Designing a minibinder for an anti-sigma factor antagonist

The target is an anti-sigma factor antagonist from Phycisphaerae.

Target sequence: MSELRTSTEMVPSARVEGDALVLSVRGEIDLHNSPELRTEVLDLLNKQSPKRLILNLGQVPYMDSSAIAVLVESLQKVRKSGGRVLLTDLQPRVKSLLEIARLGSIFVICKDEAEALTK

Starting binder: GLEEFEELVRRFFEILKGFPKEEAKRIAEVFKDLAKELMERHGLSDEEKKEIEELFDKELRELQ

Structure prediction before any mutation:
Amino acid sequence: MSELRTSTEMVPSARVEGDALVLSVRGEIDLHNSPELRTEVLDLLNKQSPKRLILNLGQVPYMDSSAIAVLVESLQKVRKSGGRVLLTDLQPRVKSLLEIARLGSIFVICKDEAEALTK
Amino acid sequence: GLEEFEELVRRFFEILKGFPKEEAKRIAEVFKDLAKELMERHGLSDEEKKEIEELFDKELRELQ
């Protein structure tokens, strides 16, 4: 396990664990702040090229379509190296958004990081 | 504003070019539904919403 430095408050922690890049995300993600999240996530993906991008969304109470775009772009990036995106600790509102949008099939939904690390 | 939404749509469809065609179409339809809510929340006029929807439909046809 290797702790990484992050540049935005939206990603309070990042670490490498085996072939996984594990990020914690914090705050409501909307049109005005999603570019900062995008930049941080893509920079980390470029440096680490993980097989699993694990996003802990336990501190994310809200997401809109701009936030969804960041998740999808992250998936596209990780798939270039044969990897997957796993989402953990979903709060009810975000979980409902993903279910209504039928996006549960392109991401791996896990209860927590421990489960995501077993996949 | 309108320009921000146009950029969001165009960038999103560039991202979708990296996905298999059927998957990209499914994701695009989902994004269209979600973007409608975002446009409402940001107070776009009916004319502005129509412009974004037309851009979306054009980009979706190009995925076909």
């Amino acid at each position: 396990m290797s702790e990484l430095r992050t540049s935005t408050e939206m990603v309070p922690s990042a670490r490498v664990e085996g072939d996984a890049l594990v990020l914690s995300v914090r705050g409501e993600i909307d049109l005005h702040n999603s570019p900062e999240l995008r930049t941080e996530v893509l920079d980390l993906l470029n440096k680490q090229s993980p097989k699993r991008l694990i996003l802990n969304l336990g501190q994310v109470p809200y997401m809109d379509s701009s936030a969804i775009a960041v998740l999808v772009e992250s998936l596209q990036k990780v798939r270039k190296s044969g990897g997957r995106v796993l989402l953990t600790d979903l709060q009810p509102r975000v979980k409902s958004l993903l279910e209504i949008a039928r996006l549960g099939s392109i991401f791996v939904i896990c209860k927590d990081e421990a489960e995501a690390l077993t996949k | 504003g309108l320009e921000e939404f146009e950029e969001l749509v165009r960038r999103f469809f560039e991202i979708l070019k990296g996905f298999p065609k059927e998957e990209a179409k499914r994701i695009a339809e989902v994004f269209k539904d979600l973007a409608k809510e975002l446009m409402e929340r940001h107070g776009l006029s009916d004319e502005e919403k129509k412009e974004i929807e037309e851009l979306f439909d054009k980009e979706l046809r190009e995925l076909q």

The structures and binding effects here are model predictions, and experiments might show something different.

The first design makes the swap L34I in the binder's second helix, where Leu34 nestles among the target's Ser65, Ile68, Leu97 and Ala101. Is this a neutral change for binding? No, it is predicted to be detrimental. The complex can no longer be modelled reliably, perhaps because isoleucine branches closer to the backbone and fits the hollow poorly. The starting binder remains the current lead.

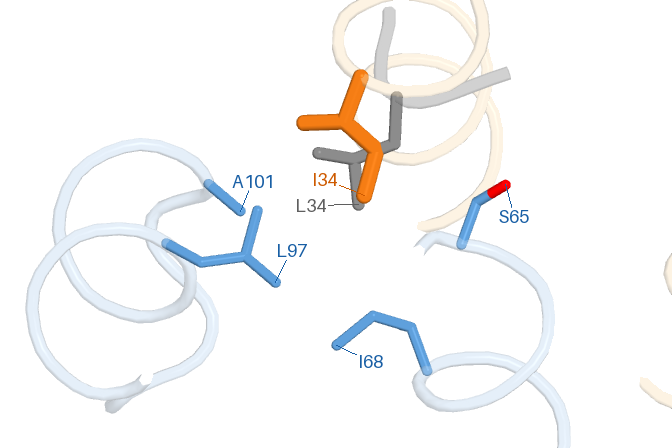
L34I beside the target's Ser65, Ile68, Leu97 and Ala101, with the old side chain gray, the new one orange and target residues blue. Throughout, dashed lines are the polar contacts of just the one model drawn; the text goes by what most predictions agree on, which may be fewer bonds.

The binder's Glu23 forms a salt bridge with the target's Arg79 and touches Ile106. Would you call E23Y a gain or a loss? Seemingly a loss, by the prediction. No dependable binding arrangement emerges, plausibly because tyrosine cannot offer the arginine a negative charge.

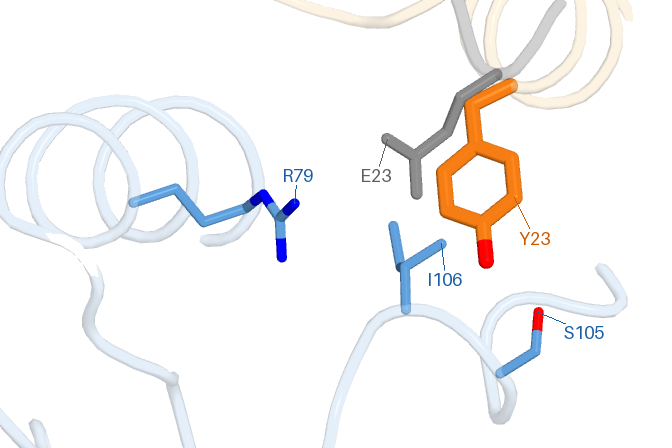
E23Y with the target's Arg79, Ser105 and Ile106.

The next design pairs E23Q, at that same salt bridge, with F12R in the first helix, where Phe12 lies against the target's Ala69 and Val72. Is binding diminished? Yes, predicted binding is diminished, and the binder's placement becomes uncertain. Putting a charge on a nonpolar patch and neutralizing a salt bridge could each be responsible.

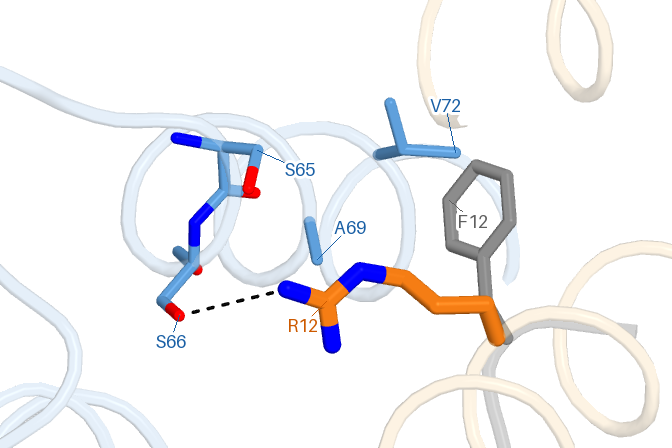
F12R with the target's Ser65, Ser66, Ala69 and Val72.

What does F12Y, which adds a hydroxyl to the ring over the target's Ala69 and Val72, do to affinity? It leaves predicted affinity about the same. Tyr12 hydrogen bonds to the target's Ser65 and keeps Ala69 but gives up Val72, while neighboring binder residues gain and lose contacts. These changes appear to cancel, and the current lead keeps Phe12.

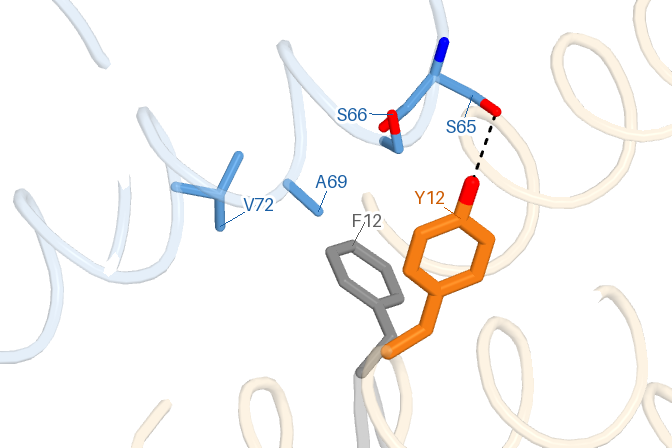
F12Y with the target's Ser65, Ser66, Ala69 and Val72.

The binder's Arg26 hydrogen bonds to the backbone of the target's Arg102. Is R26Y a neutral change? Yes, essentially neutral in the model. Tyrosine also bonds to that backbone and leans against Arg102, so the arginine seems replaceable. The swap is not adopted.

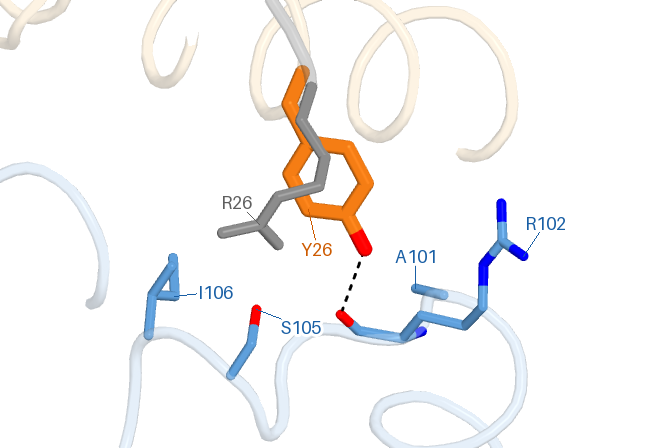
R26Y with the target's Ala101, Arg102, Ser105 and Ile106.

Is I27A, which shortens a binder side chain touching the target's Val72 and Ile106, a gain or a loss? The prediction points to a loss. The model cannot place the binder with confidence, probably because alanine is too small to span these nonpolar residues.

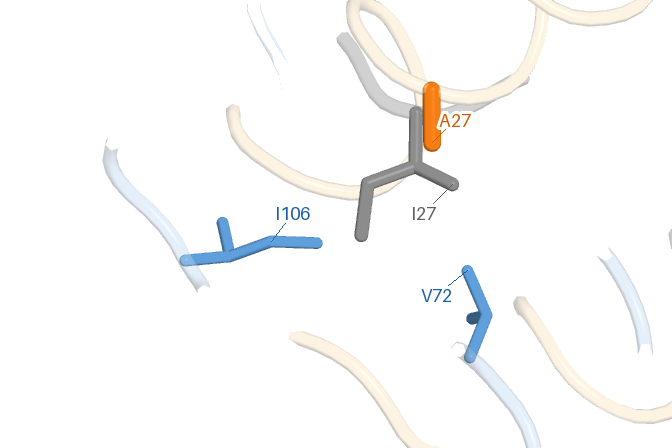
I27A with the target's Val72 and Ile106.

One helical turn along, the binder's Val30 meets the target's Ala101 and Leu103. Is binding diminished by V30A? No, it is predicted to be enhanced. Alanine still reaches both residues, so the contacts alone do not explain the gain. It may suit a tight space, and it generally favors a helix more than valine does. This design becomes the current lead.

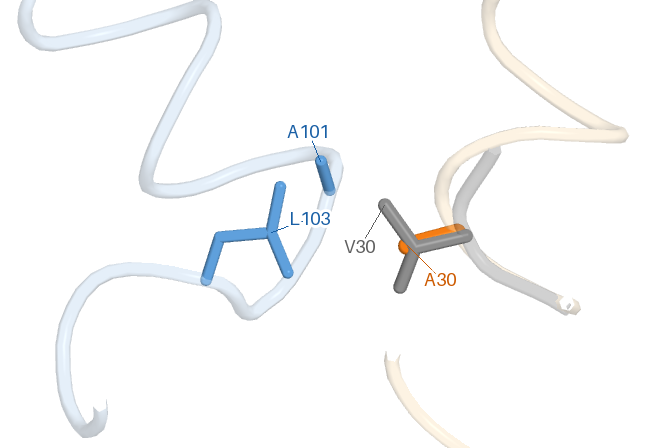
V30A with the target's Ala101 and Leu103.

The binder's Glu4 only grazes the target's Leu31, and its Arg11 sits near the like-charged Arg38 of the target. What do E4I and R11Y together do to affinity? They raise predicted affinity greatly. Ile4 settles against Leu31, while Tyr11 lies along Arg38, Ala69 and Glu73 and hydrogen bonds to both charged residues. Better nonpolar contact, relief of repulsion and the new bonds may all contribute, though their shares are unknown. Both swaps enter the current lead.

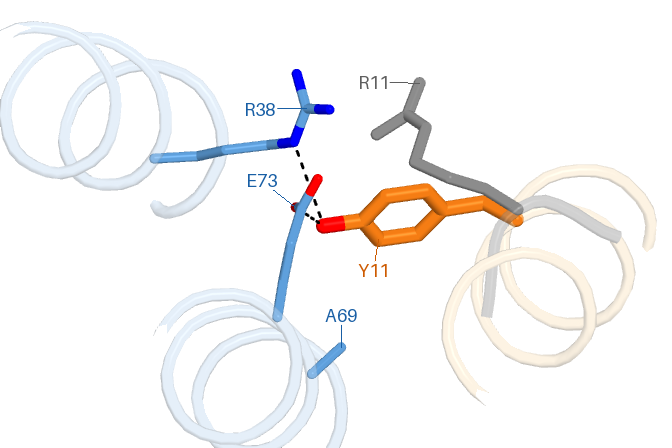
R11Y with the target's Arg38, Ala69 and Glu73.

Now Y11F removes the hydroxyl from the ring beside the target's Arg38 and Glu73, and E23S replaces the binder's partner for Arg79. Is the pair neutral? No, it is predicted to be severely detrimental, and no trustworthy model of the complex results. Losing the hydroxyl's bonds and the salt bridge together may be too much, but neither swap can be blamed alone.

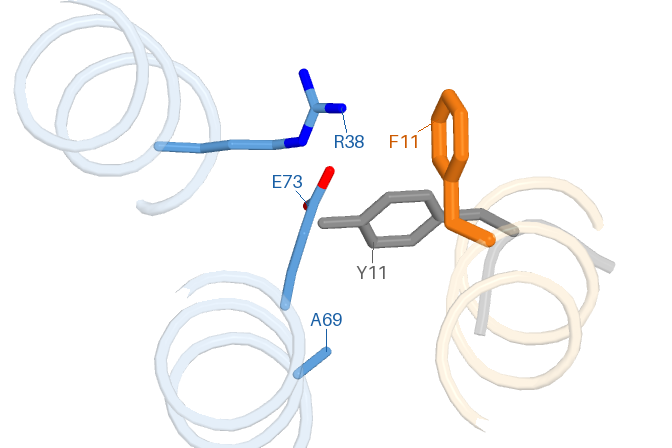
Y11F with the target's Arg38, Ala69 and Glu73.

Phe19, in a binder loop, covers the target's Val72, Leu75, Gln76 and Arg79. Would you expect a gain or a loss from F19L? A loss, as computed. Leucine retains only Gln76, suggesting that this patch needs the reach and broad face of a ring.

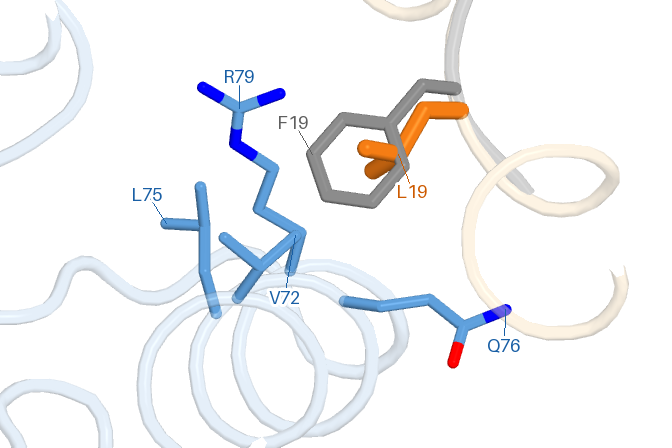
F19L with the target's Val72, Leu75, Gln76 and Arg79.

The binder's Phe31 rests against the target's Ser65, which the binder's Ala35 just brushes. Is binding diminished by F31Q with A35M? No, the model has it enhanced. Gln31 hydrogen bonds to the side chain and backbone of Ser65, Met35 still only brushes it, and the binder's Leu38 now touches it too. An amide plausibly suits a serine better than a phenyl ring does, although the swaps are not tested separately. Both join the current lead.

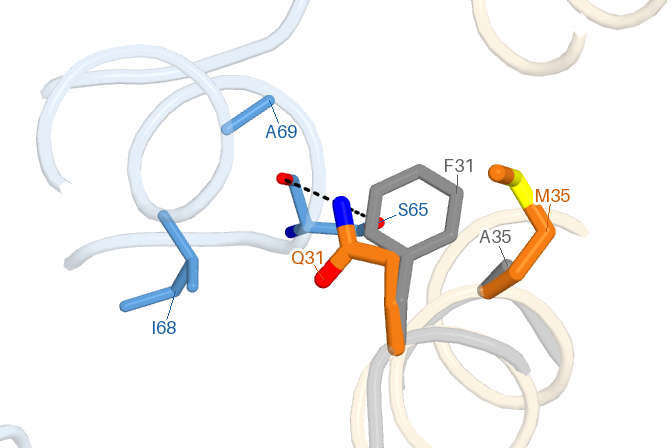
F31Q and A35M with the target's Ser65, Ile68 and Ala69.

The binder's Ile15 touches the target's Val72 and Glu73 and has a backbone hydrogen bond with Gln76. What does I15V do to affinity? Predicted affinity hardly moves. Valine keeps Val72 and Glu73 but loses the Gln76 bond, while Tyr11 gains one to the backbone of the target's Ala69, perhaps compensating. Ile15 stays.

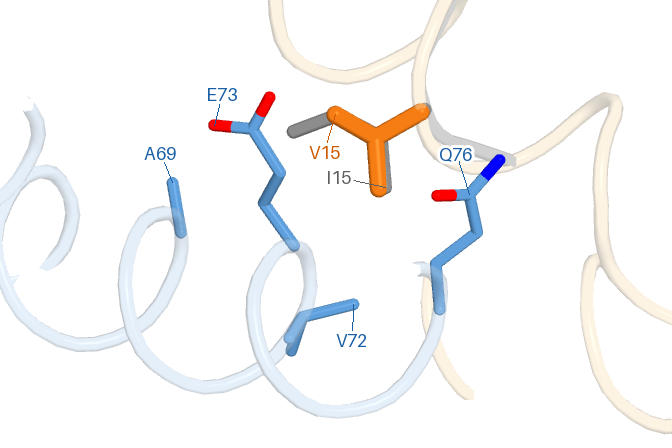
I15V with the target's Ala69, Val72, Glu73 and Gln76.

In the current lead, Leu34 still sits among the target's Ser65, Ile68, Leu97 and Ala101. Is L34I neutral in this setting? No, it is again predicted to be detrimental. This time the model shows isoleucine keeping the other contacts but missing Ile68, which supports the idea that leucine's shape matters.

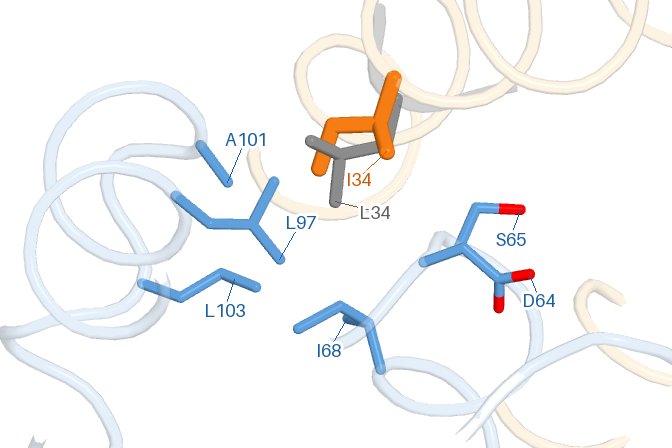
L34I with the target's Ser65, Ile68, Leu97 and Ala101.

The binder's Glu14 skims the target's Gln76, while its Arg41 touches and hydrogen bonds to the target's Tyr62, near the like-charged Arg93. Are E14F and R41Y together a gain or a loss? Seemingly a loss in predicted binding. Neither new ring finds a lasting contact. Giving up Tyr62 may outweigh any relief of repulsion, though Phe14 could also contribute.

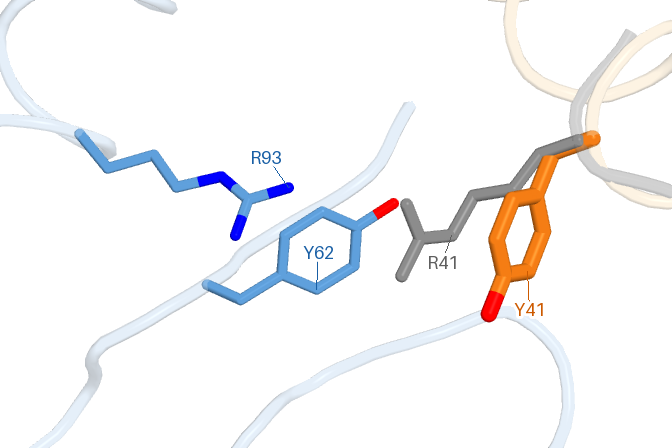
R41Y with the target's Tyr62 and Arg93.

Next come L8N and M35S, at binder positions that touch the target's Ser66 and graze Ser65, respectively. Is binding diminished? No, it is about undiminished in the prediction. Asn8 only skims the target's Leu31, Ser35 stays marginal, and the binder's Ile4, Tyr11 and Ile15 each lose some contact. Those losses do not explain the even result, but both swapped positions seem tolerant. The current lead stands.

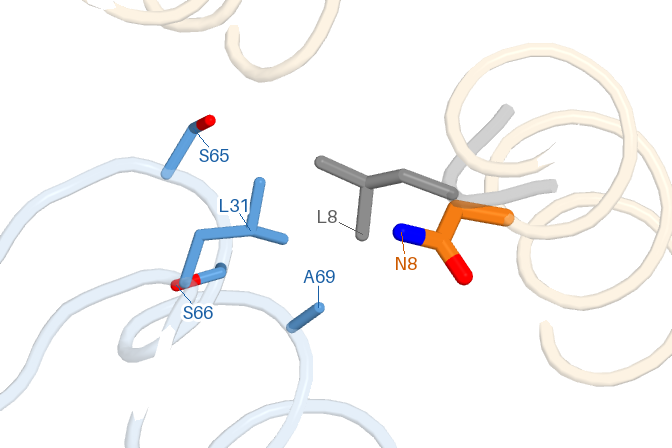
L8N with the target's Leu31, Ser65, Ser66 and Ala69.

The binder's Leu38 lies against the target's Asp64 and Ser65. What does L38D do to affinity? It raises predicted affinity. Asp38 hydrogen bonds to both the backbone and side chain of Ser65, while Gln31 gives up its bond to that side chain. Ser65 begins a helix, where exposed backbone NH groups welcome a carboxylate, and this may outweigh the repulsion from Asp64. This design is now the current lead.

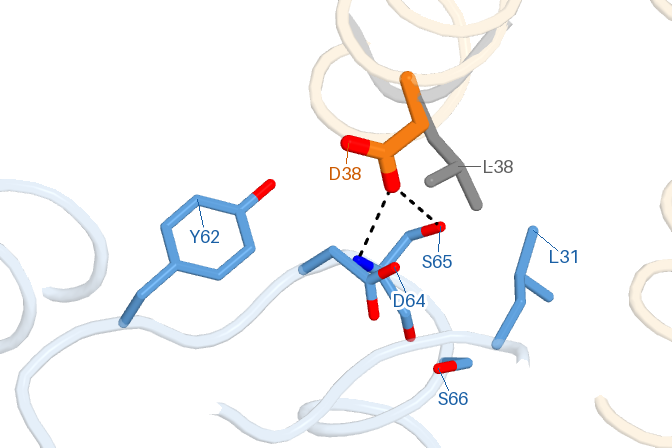
L38D with the target's Asp64, Ser65 and Ser66.

With Asp38 in place, the binder's Ile15 contacts the target's Val72, Glu73 and Gln76. Is I15V neutral here? Yes, the prediction is roughly neutral again. Valine lets go of Gln76 but holds the other residues, which seems to suffice. The swap is not kept.

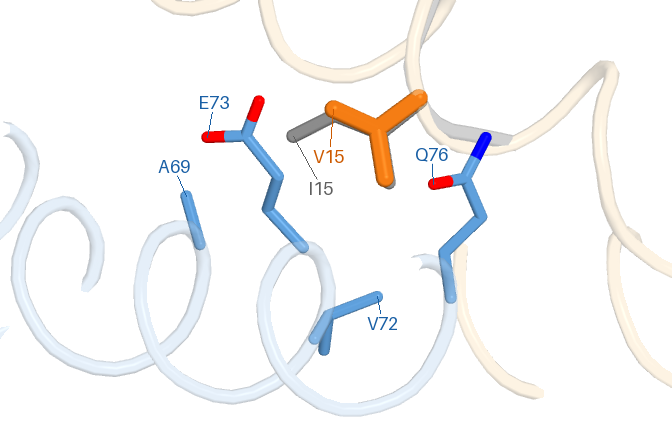
I15V with the target's Val72, Glu73 and Gln76.

In the current lead, neither Arg26 nor the third helix's Glu54 makes steady contact with the target. Is R26F with E54D a gain or a loss? Seemingly neither, a wash in the model. Phe26 reaches the target's Arg102 and Ile106, and Asp54 makes no lasting contact. As with tyrosine earlier, a ring at position 26 appears to add little, and neither swap is retained.

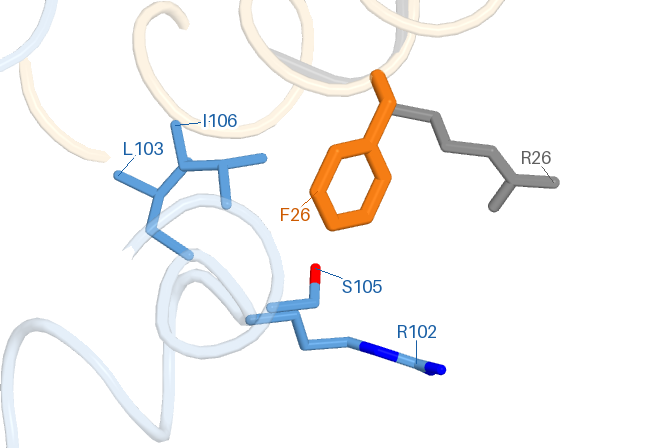
R26F with the target's Arg102 and Ile106.

The binder's Ile4 touches the target's Leu31, and its Asp38 bonds to Ser65 beside Asp64. Is binding diminished by I4T with D38Y? Yes, predicted binding falls sharply. Thr4 still meets Leu31, and Tyr38 hydrogen bonds to Asp64 and the backbone of Leu31, but the Ser65 bonds vanish. The binder's Phe5 also loses Leu31, and its Leu34 loses Ser65. The bulky ring may disturb the fit, though the more polar threonine could share responsibility.

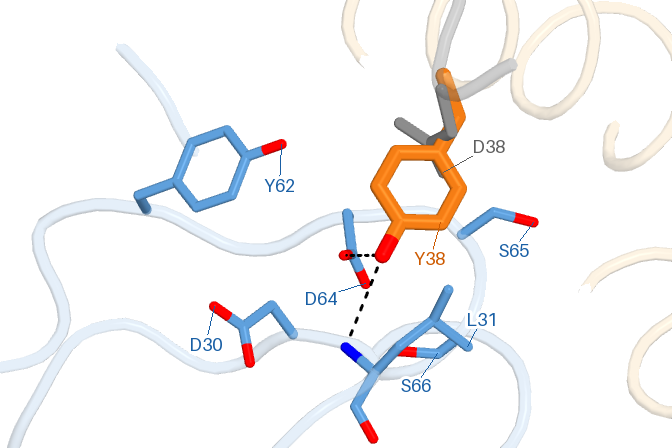
D38Y with the target's Leu31, Asp64 and Ser65.

The best design overall carries E4I, R11Y, V30A, F31Q, A35M and L38D. It has a confidently modelled interface and is predicted to bind far better than the starting binder.

Final binder: GLEIFEELVRYFFEILKGFPKEEAKRIAEAQKDLMKEDMERHGLSDEEKKEIEELFDKELRELQ

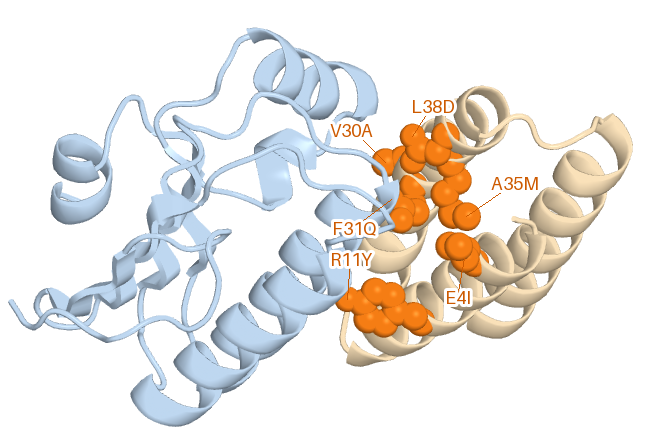
The whole final complex, with the target pale blue, the binder pale orange and side chains that differ from the start as orange spheres.

What does this target want from a binder? The predictions favor a nonpolar center with carefully chosen shapes: an aromatic ring at binder position 12 over the target's Ala69, phenylalanine at 19 and isoleucine at 27 around Val72, a small alanine at 30 against Ala101 and Leu103, and leucine at 34 reaching Ile68. Isoleucine and valine serve about equally at 15.

Around that center, they favor matched polar groups: glutamate at binder position 23 for the target's Arg79 and aspartate at 38 for Ser65. Paired swaps also support, less directly, tyrosine at 11 by Arg38 and Glu73, glutamine at 31 by Ser65, arginine at 41 by Tyr62 and isoleucine at 4 against Leu31. Binder positions 8, 26, 35 and 54 appear forgiving.

The predictions argue against shrinking binder residues 19 or 27, putting isoleucine at 34 or removing the charge at 23. Arginine at 12 and tyrosine at 38 are also suspect, although each appears only alongside another swap.